How does a small helical protein grip a surface where greasy side chains lie among charged groups and exposed backbone? It must cover the nonpolar parts without stranding the polar ones, which need partners once water is displaced. That is the problem posed by our target, a nuclear transport factor 2 family protein from an unclassified Caulobacter.

Target sequence: MTAEAERSAQQAVLAKAYEAVNAQDLVGVRDTLHPDATWPDTLEGGRLHGREAILAHFEQLFALTRPNIQLIRIVGETDGALDVEVQLLVQDHKGHIWSDTRARLTYRFADSLLSDVIILSGV

Starting binder: MNYSLRERLSFMKFVFDGRKLGLDEAEELFEIYKEYAKYRPGLPGMDEEEFKERFEFVKEVLD

This is the structural model for those sequences.
Amino acid sequence: MTAEAERSAQQAVLAKAYEAVNAQDLVGVRDTLHPDATWPDTLEGGRLHGREAILAHFEQLFALTRPNIQLIRIVGETDGALDVEVQLLVQDHKGHIWSDTRARLTYRFADSLLSDVIILSGV
Amino acid sequence: MNYSLRERLSFMKFVFDGRKLGLDEAEELFEIYKEYAKYRPGLPGMDEEEFKERFEFVKEVLD
Repeated sequence: MTAEAERSAQQAVLAKAYEAVNAQDLVGVRDTLHPDATWPDTLEGGRLHGREAILAHFEQLFALTRPNIQLIRIVGETDGALDVEVQLLVQDHKGHIWSDTRARLTYRFADSLLSDVIILSGV
Repeated sequence: MNYSLRERLSFMKFVFDGRKLGLDEAEELFEIYKEYAKYRPGLPGMDEEEFKERFEFVKEVLD
């Protein structure tokens, strides 16, 4: 696979993950995650290890909120990582806006699946 | 006071989880919260008056 094709696949899986989050679709989120992925715990702090722990986290998040994440731009690409700027809207199930922020994140990939996320700011 | 998004969501999760266990009264949950929050870095400390105000808002949201 060429570097250009790999980058295109990485951007496609990220777009698929955002679509799943925006639809609160746990199966869709699962399909984008590497089995050994790690992820920040935005409810309790620290990091989550493994796809199943991450899915349990998203299940809790969707039970409490309706997140919406929109890609603004890809800021950079280095060593198989995507550095992105997004708009993150978090609403409760009654439609109250709890947060509407610009955020920066770095995504890493393994086997064309999401394997790691670092929050740089805004979350 | 002014709580972060994480603190506010963690609080909502605390209420949600307590209600799943059948704990649906502010006074009841506040007694648990006082001890529980000491050991959970994502949960802010608050006095009883503030807890009751936030509990009622979150309860309405979760209903």

All structures and binding effects here are computed, and none has been checked by experiment.

The 63-residue binder starts with helix 1 lying across target residues including Leu43, Leu64 and Trp98. Its Lys13 and Arg40 form salt bridges with target Glu44, while helix 3 meets target Asp92, Lys94 and His96. Each round mutates the best design so far, called the incumbent.

Q: What do F57Q and V61I, both in helix 3, do to the starting design?

A: Predicted affinity falls steeply. Binder Phe57 normally rests on target His96, and Val61 on target Asp92 and Lys94, but the mutant cannot be placed reliably. Losing the aromatic ring may be costly, though the two mutations are not separated.

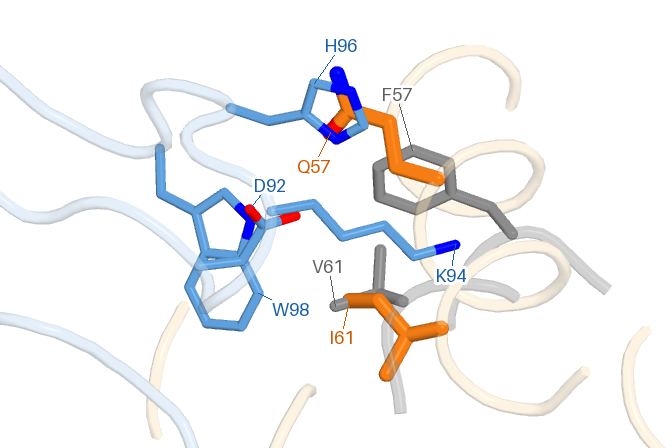
F57Q and V61I, with old side chains gray, new ones orange, and target Asp92, Lys94, His96 and Trp98 blue. Each close-up shows one of several predicted models, with close polar atoms joined by dashes; the text counts only contacts that most of the models share.

Q: How does L62W, near the end of helix 3, fare?

A: It scores far below the incumbent. Binder Leu62 only grazes target Leu64, yet with tryptophan no convincing complex emerges. Perhaps the large ring does not fit.

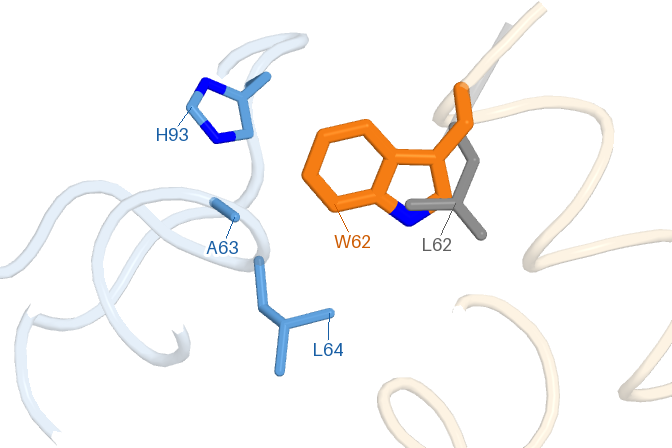
L62W beside target Ala63, Leu64 and His93.

Q: What follows from L21K in helix 1?

A: Predicted affinity rises, giving a new incumbent. Neither side chain holds a steady contact with the target, so the effect appears indirect. Elsewhere, binder Leu5 exchanges target Trp98 for Val90 and Val123, binder Arg6 gains target Ile119, and both Arg6 and Leu9 leave target Leu43.

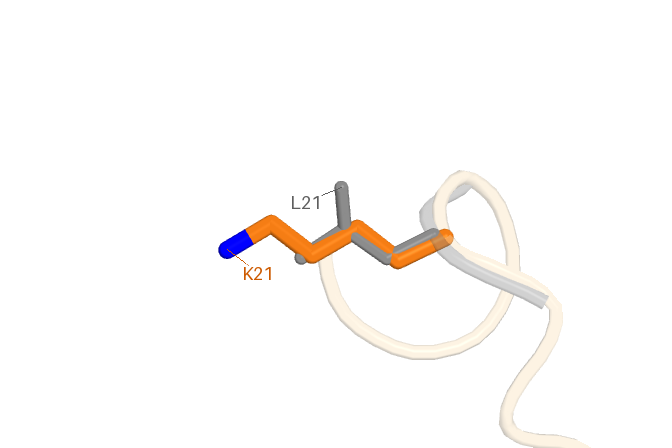
L21K, with the old binder laid onto the new pose and no target residue near enough to draw.

Q: And R8K, which swaps one positive side chain for another in helix 1?

A: This scores above the incumbent and is kept. Like arginine, binder Lys8 lies against target Trp98 and hydrogen-bonds to its backbone. Binder Lys13 gains contact with target Gln60, but the contacts offer no clear explanation.

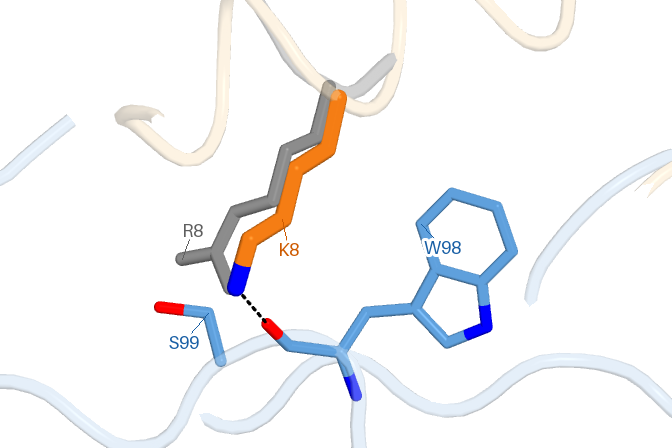
R8K near target Trp98 and Ser99.

Q: What happens with V61H in helix 3?

A: It is predicted to destabilize the complex greatly. Binder Val61 touches target Asp92 and Trp98, whereas histidine hydrogen-bonds to Asp92 and leaves Trp98. Binder Phe57 also loses target His96. The new bond and some gains along helix 1 apparently cannot repay the disturbed packing.

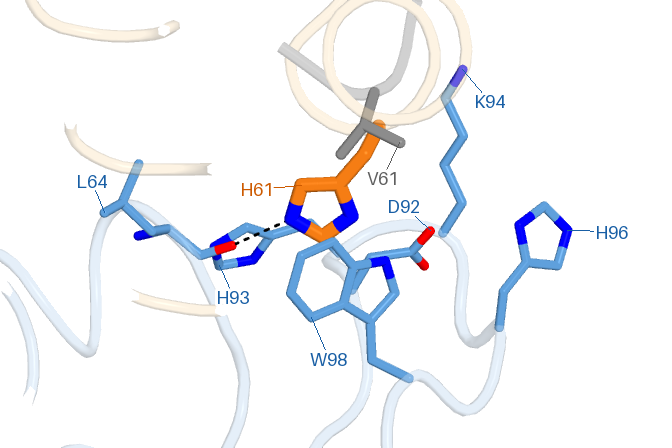
V61H among target residues including Asp92, Lys94, His96 and Trp98.

Q: Suppose a round combines R6I and M12L in helix 1 with R54W in helix 3?

A: Predicted affinity rises, and all three carry forward. Binder Trp54 reaches target Trp98, where Arg54 had no steady partner. Binder Ile6 keeps target Thr42 and Val123, giving up Ile119 and a hydrogen bond to the Val123 backbone. Binder Leu12 keeps target Trp98 but, in this model, not Leu64. New hydrogen bonds link binder Gly42 to target Glu44 and binder Glu60 to target Lys94. Extra aromatic packing plausibly helps, but no mutation can be credited alone.

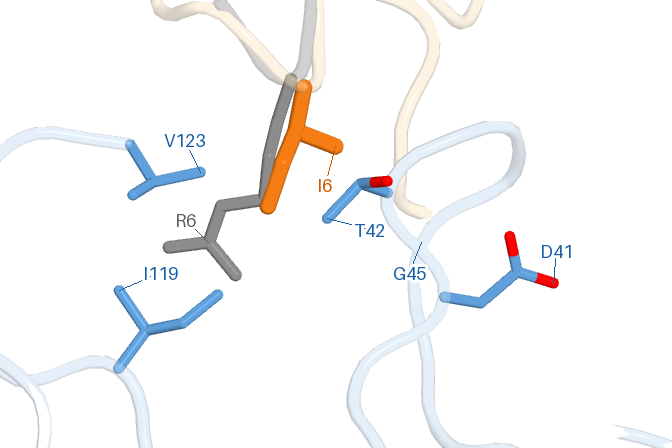
R6I near target Thr42, Ile119 and Val123.

Q: What does L12K do in helix 1?

A: Predicted affinity drops sharply. Binder Leu12 sits against target Trp98, and the lysine variant finds no dependable binding position. The likely cost is burying a charge in a nonpolar patch.

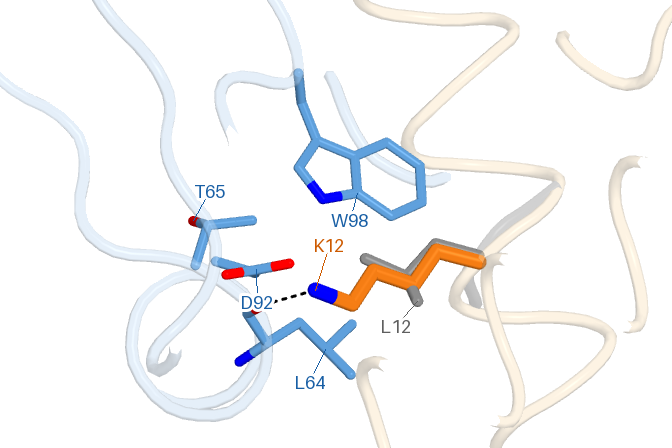
L12K with target Leu64, Thr65, Asp92 and Trp98.

Q: How about L12F together with F57Y and E60K in helix 3?

A: The trio scores far below the incumbent. Binder Phe12 retains target Trp98, and binder Tyr57 trades packing against target His96 and Trp98 for hydrogen bonds to Asp92 and Trp98. Binder Lys60 loses the backbone hydrogen bond to target Lys94 and brings a like charge near it, while binder Ile6 leaves target Thr42 and Val123. Any of these could contribute.

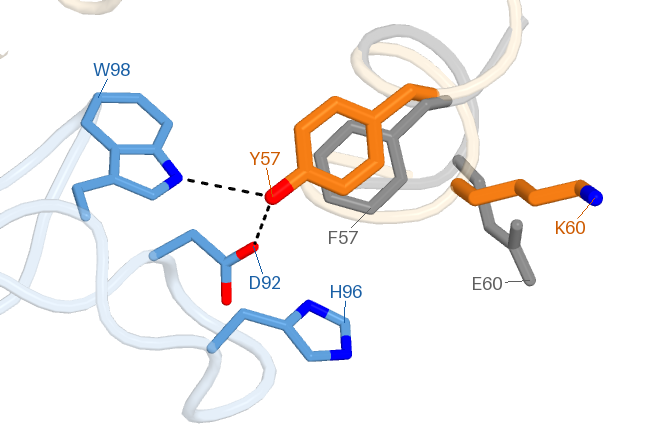
F57Y and E60K with target Asp92, His96 and Trp98, the old binder laid onto the new pose.

Q: Where do F16Y in helix 1 and R40I in a loop take us?

A: They are predicted to stabilize the complex, and both join the incumbent. Binder Tyr16 stays on target Leu64. Binder Ile40 still touches target Glu44, without arginine's salt bridge. That bridge seems dispensable, as exposed ion pairs often are, though the contacts leave the gain unexplained.

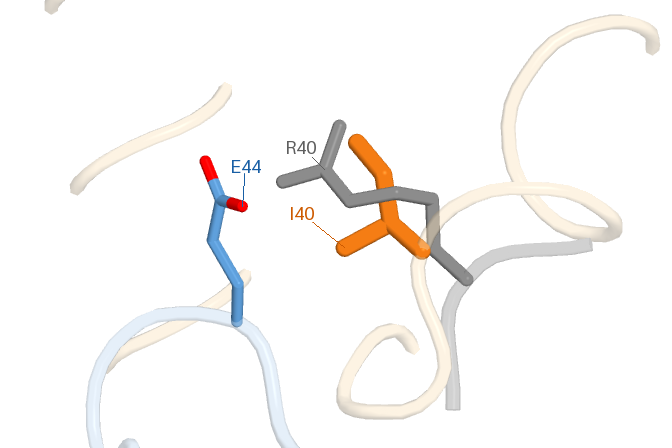
R40I beside target Glu44.

Q: What comes of K8F in helix 1 with V58A and L62M in helix 3?

A: Predicted affinity falls a long way. Binder Phe8 touches target Thr65 and Trp98 but cannot supply lysine's hydrogen bond to the Trp98 backbone. Binder positions 58 and 62 make little contact before or after. The binder shifts, gaining hydrogen bonds near its amino terminus while its Ser10 loses one to target Leu43. Lost polar anchors may matter, but none of the mutations is isolated.

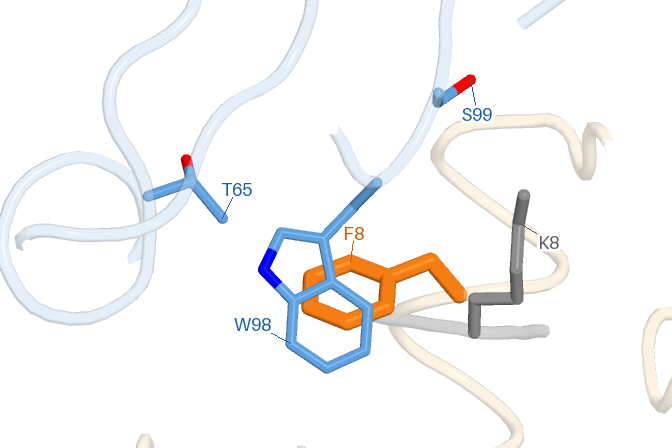
K8F near target Thr65, Trp98 and Ser99.

Q: What is the effect of S4T, just before helix 1?

A: Predicted affinity is essentially unchanged, so the incumbent stays. Either side chain merely brushes target Val123, leaving the extra methyl group little to do.

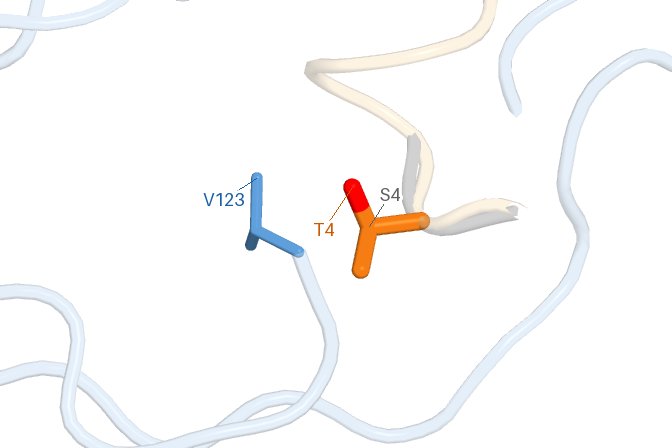
S4T beside target Val123.

Q: How does Y16D in helix 1 compare?

A: It scores about level with the incumbent, which keeps Tyr16. Aspartate still contacts target Leu64, while binder Leu5 gains target Trp98 and binder Asp63 a backbone hydrogen bond to target Lys94. A ring seems unnecessary here.

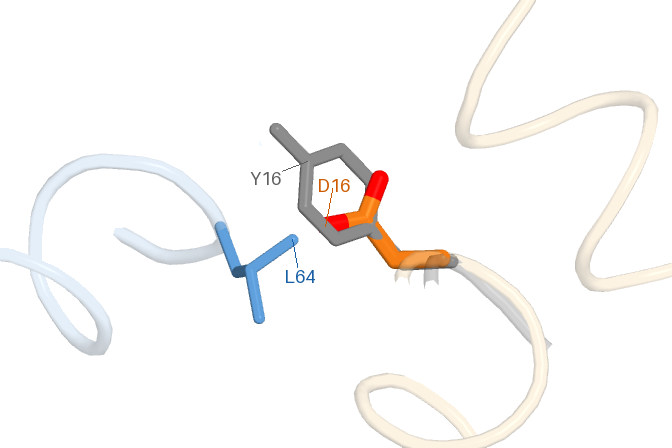
Y16D beside target Leu64.

Q: What if a round pairs I6Q in helix 1 with V58M in helix 3?

A: The pair is predicted to destabilize the complex severely. Binder Gln6 keeps target Thr42 but loses Val123. Binder Met58 settles against target Trp98, which valine only skimmed, and binder Trp54 loses that ring. Either polarity at position 6 or competition for the ring could be responsible.

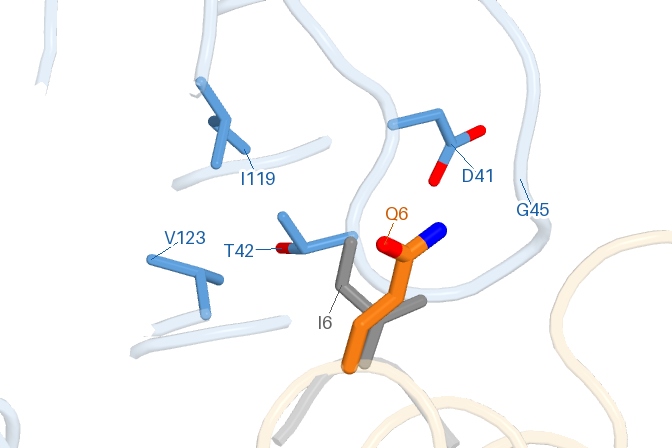
I6Q near target Thr42, Ile119 and Val123.

Q: And L5R and L12M in helix 1, with G42A in the loop?

A: This design scores far below the incumbent. Binder Arg5 hydrogen-bonds to target Ser99, Thr101 and Gly122 but abandons leucine's contacts with Leu88 and Val90. Binder Ala42 loses glycine's backbone bond to target Glu44, perhaps because alanine allows fewer backbone shapes. Binder Met12 touches target Leu64 and Trp98, as the incumbent's Leu12 now does, so suspicion leans toward the other two mutations.

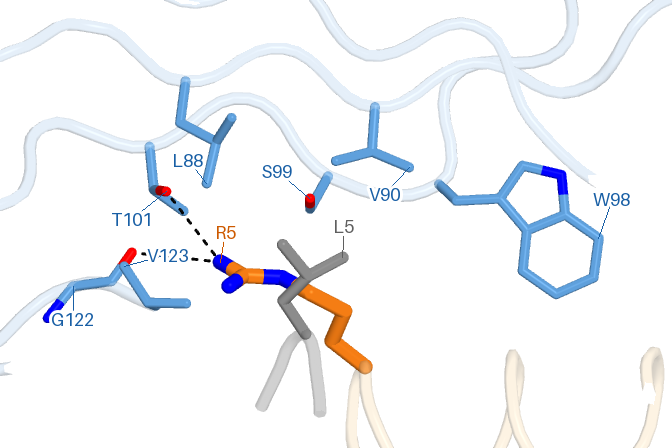
L5R among target residues including Leu88, Val90, Ser99, Thr101 and Val123.

Q: What does L12V do on its own?

A: Predicted affinity plunges. Binder Leu12 spans target Leu64 and Trp98, whereas valine yields no trustworthy arrangement of the complex. Being nonpolar is apparently not enough: valine is shorter, and its branching next to the backbone suits helices less well.

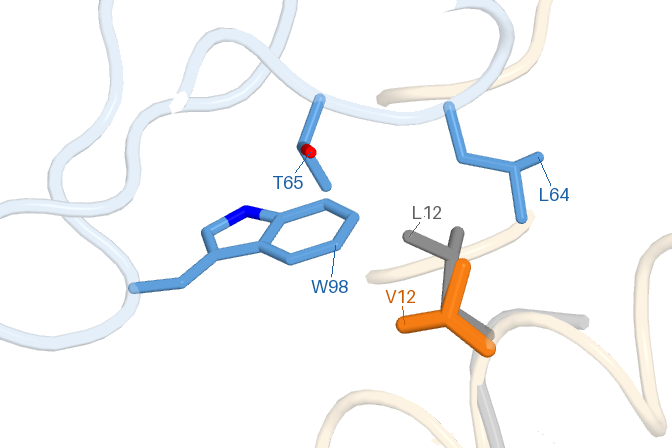
L12V with target Leu64, Thr65 and Trp98.

Q: How does L5A in helix 1 turn out?

A: It scores far below the incumbent. Binder Leu5 nestles against target Leu88, Val90, Ser99 and Val123, of which alanine reaches only Val123. Binder Leu12 also loses target Leu64. This single mutation suggests that filling the nonpolar patch matters.

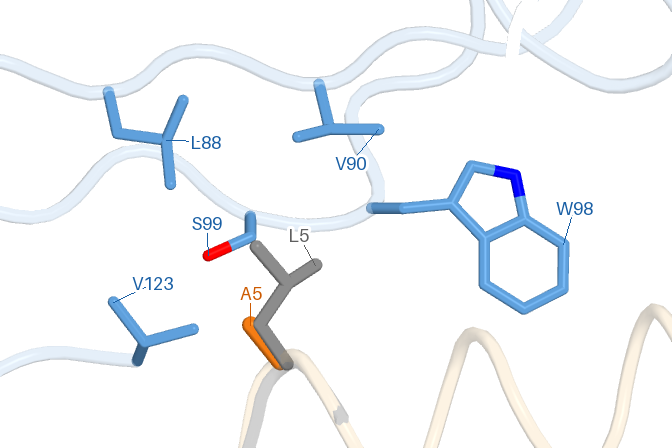
L5A with target Leu88, Val90, Trp98, Ser99 and Val123.

The best design overall carries R6I, R8K, M12L, F16Y, L21K, R40I and R54W. It scores far above the start, and its interface is modelled with confidence.

Final binder: MNYSLIEKLSFLKFVYDGRKKGLDEAEELFEIYKEYAKYIPGLPGMDEEEFKEWFEFVKEVLD

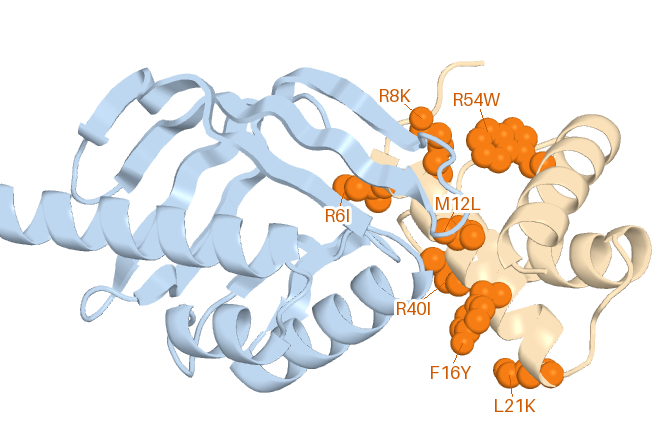
The final complex, with the target pale blue, the binder pale orange and side chains that differ from the start as orange spheres.

So what does this target want? The predictions favor a nonpolar face on binder helix 1: Leu5 against target Leu88, Val90 and Val123, Ile6 against target Thr42 and Val123, and Leu12 between target Leu64 and Trp98. On helix 3, they favor aromatic Trp54 and Phe57 around target Trp98 and His96, with compact Val61 by target Asp92. The evidence for binder positions 6, 54 and 57 comes only from combined mutations.

The favored design also keeps polar anchors: binder Lys8, Ser10 and Gly42 bond to the target backbone, binder Glu60 has a backbone bond to target Lys94, and binder Lys13 pairs with target Glu44. Binder positions 4 and 16 appear tolerant, and lysine is preferred to leucine at 21, off the interface. The predictions argue against shrinking Leu5, putting lysine or valine at 12, and placing histidine at 61 or tryptophan at 62. More broadly, they caution against buying new hydrogen bonds at the price of established packing.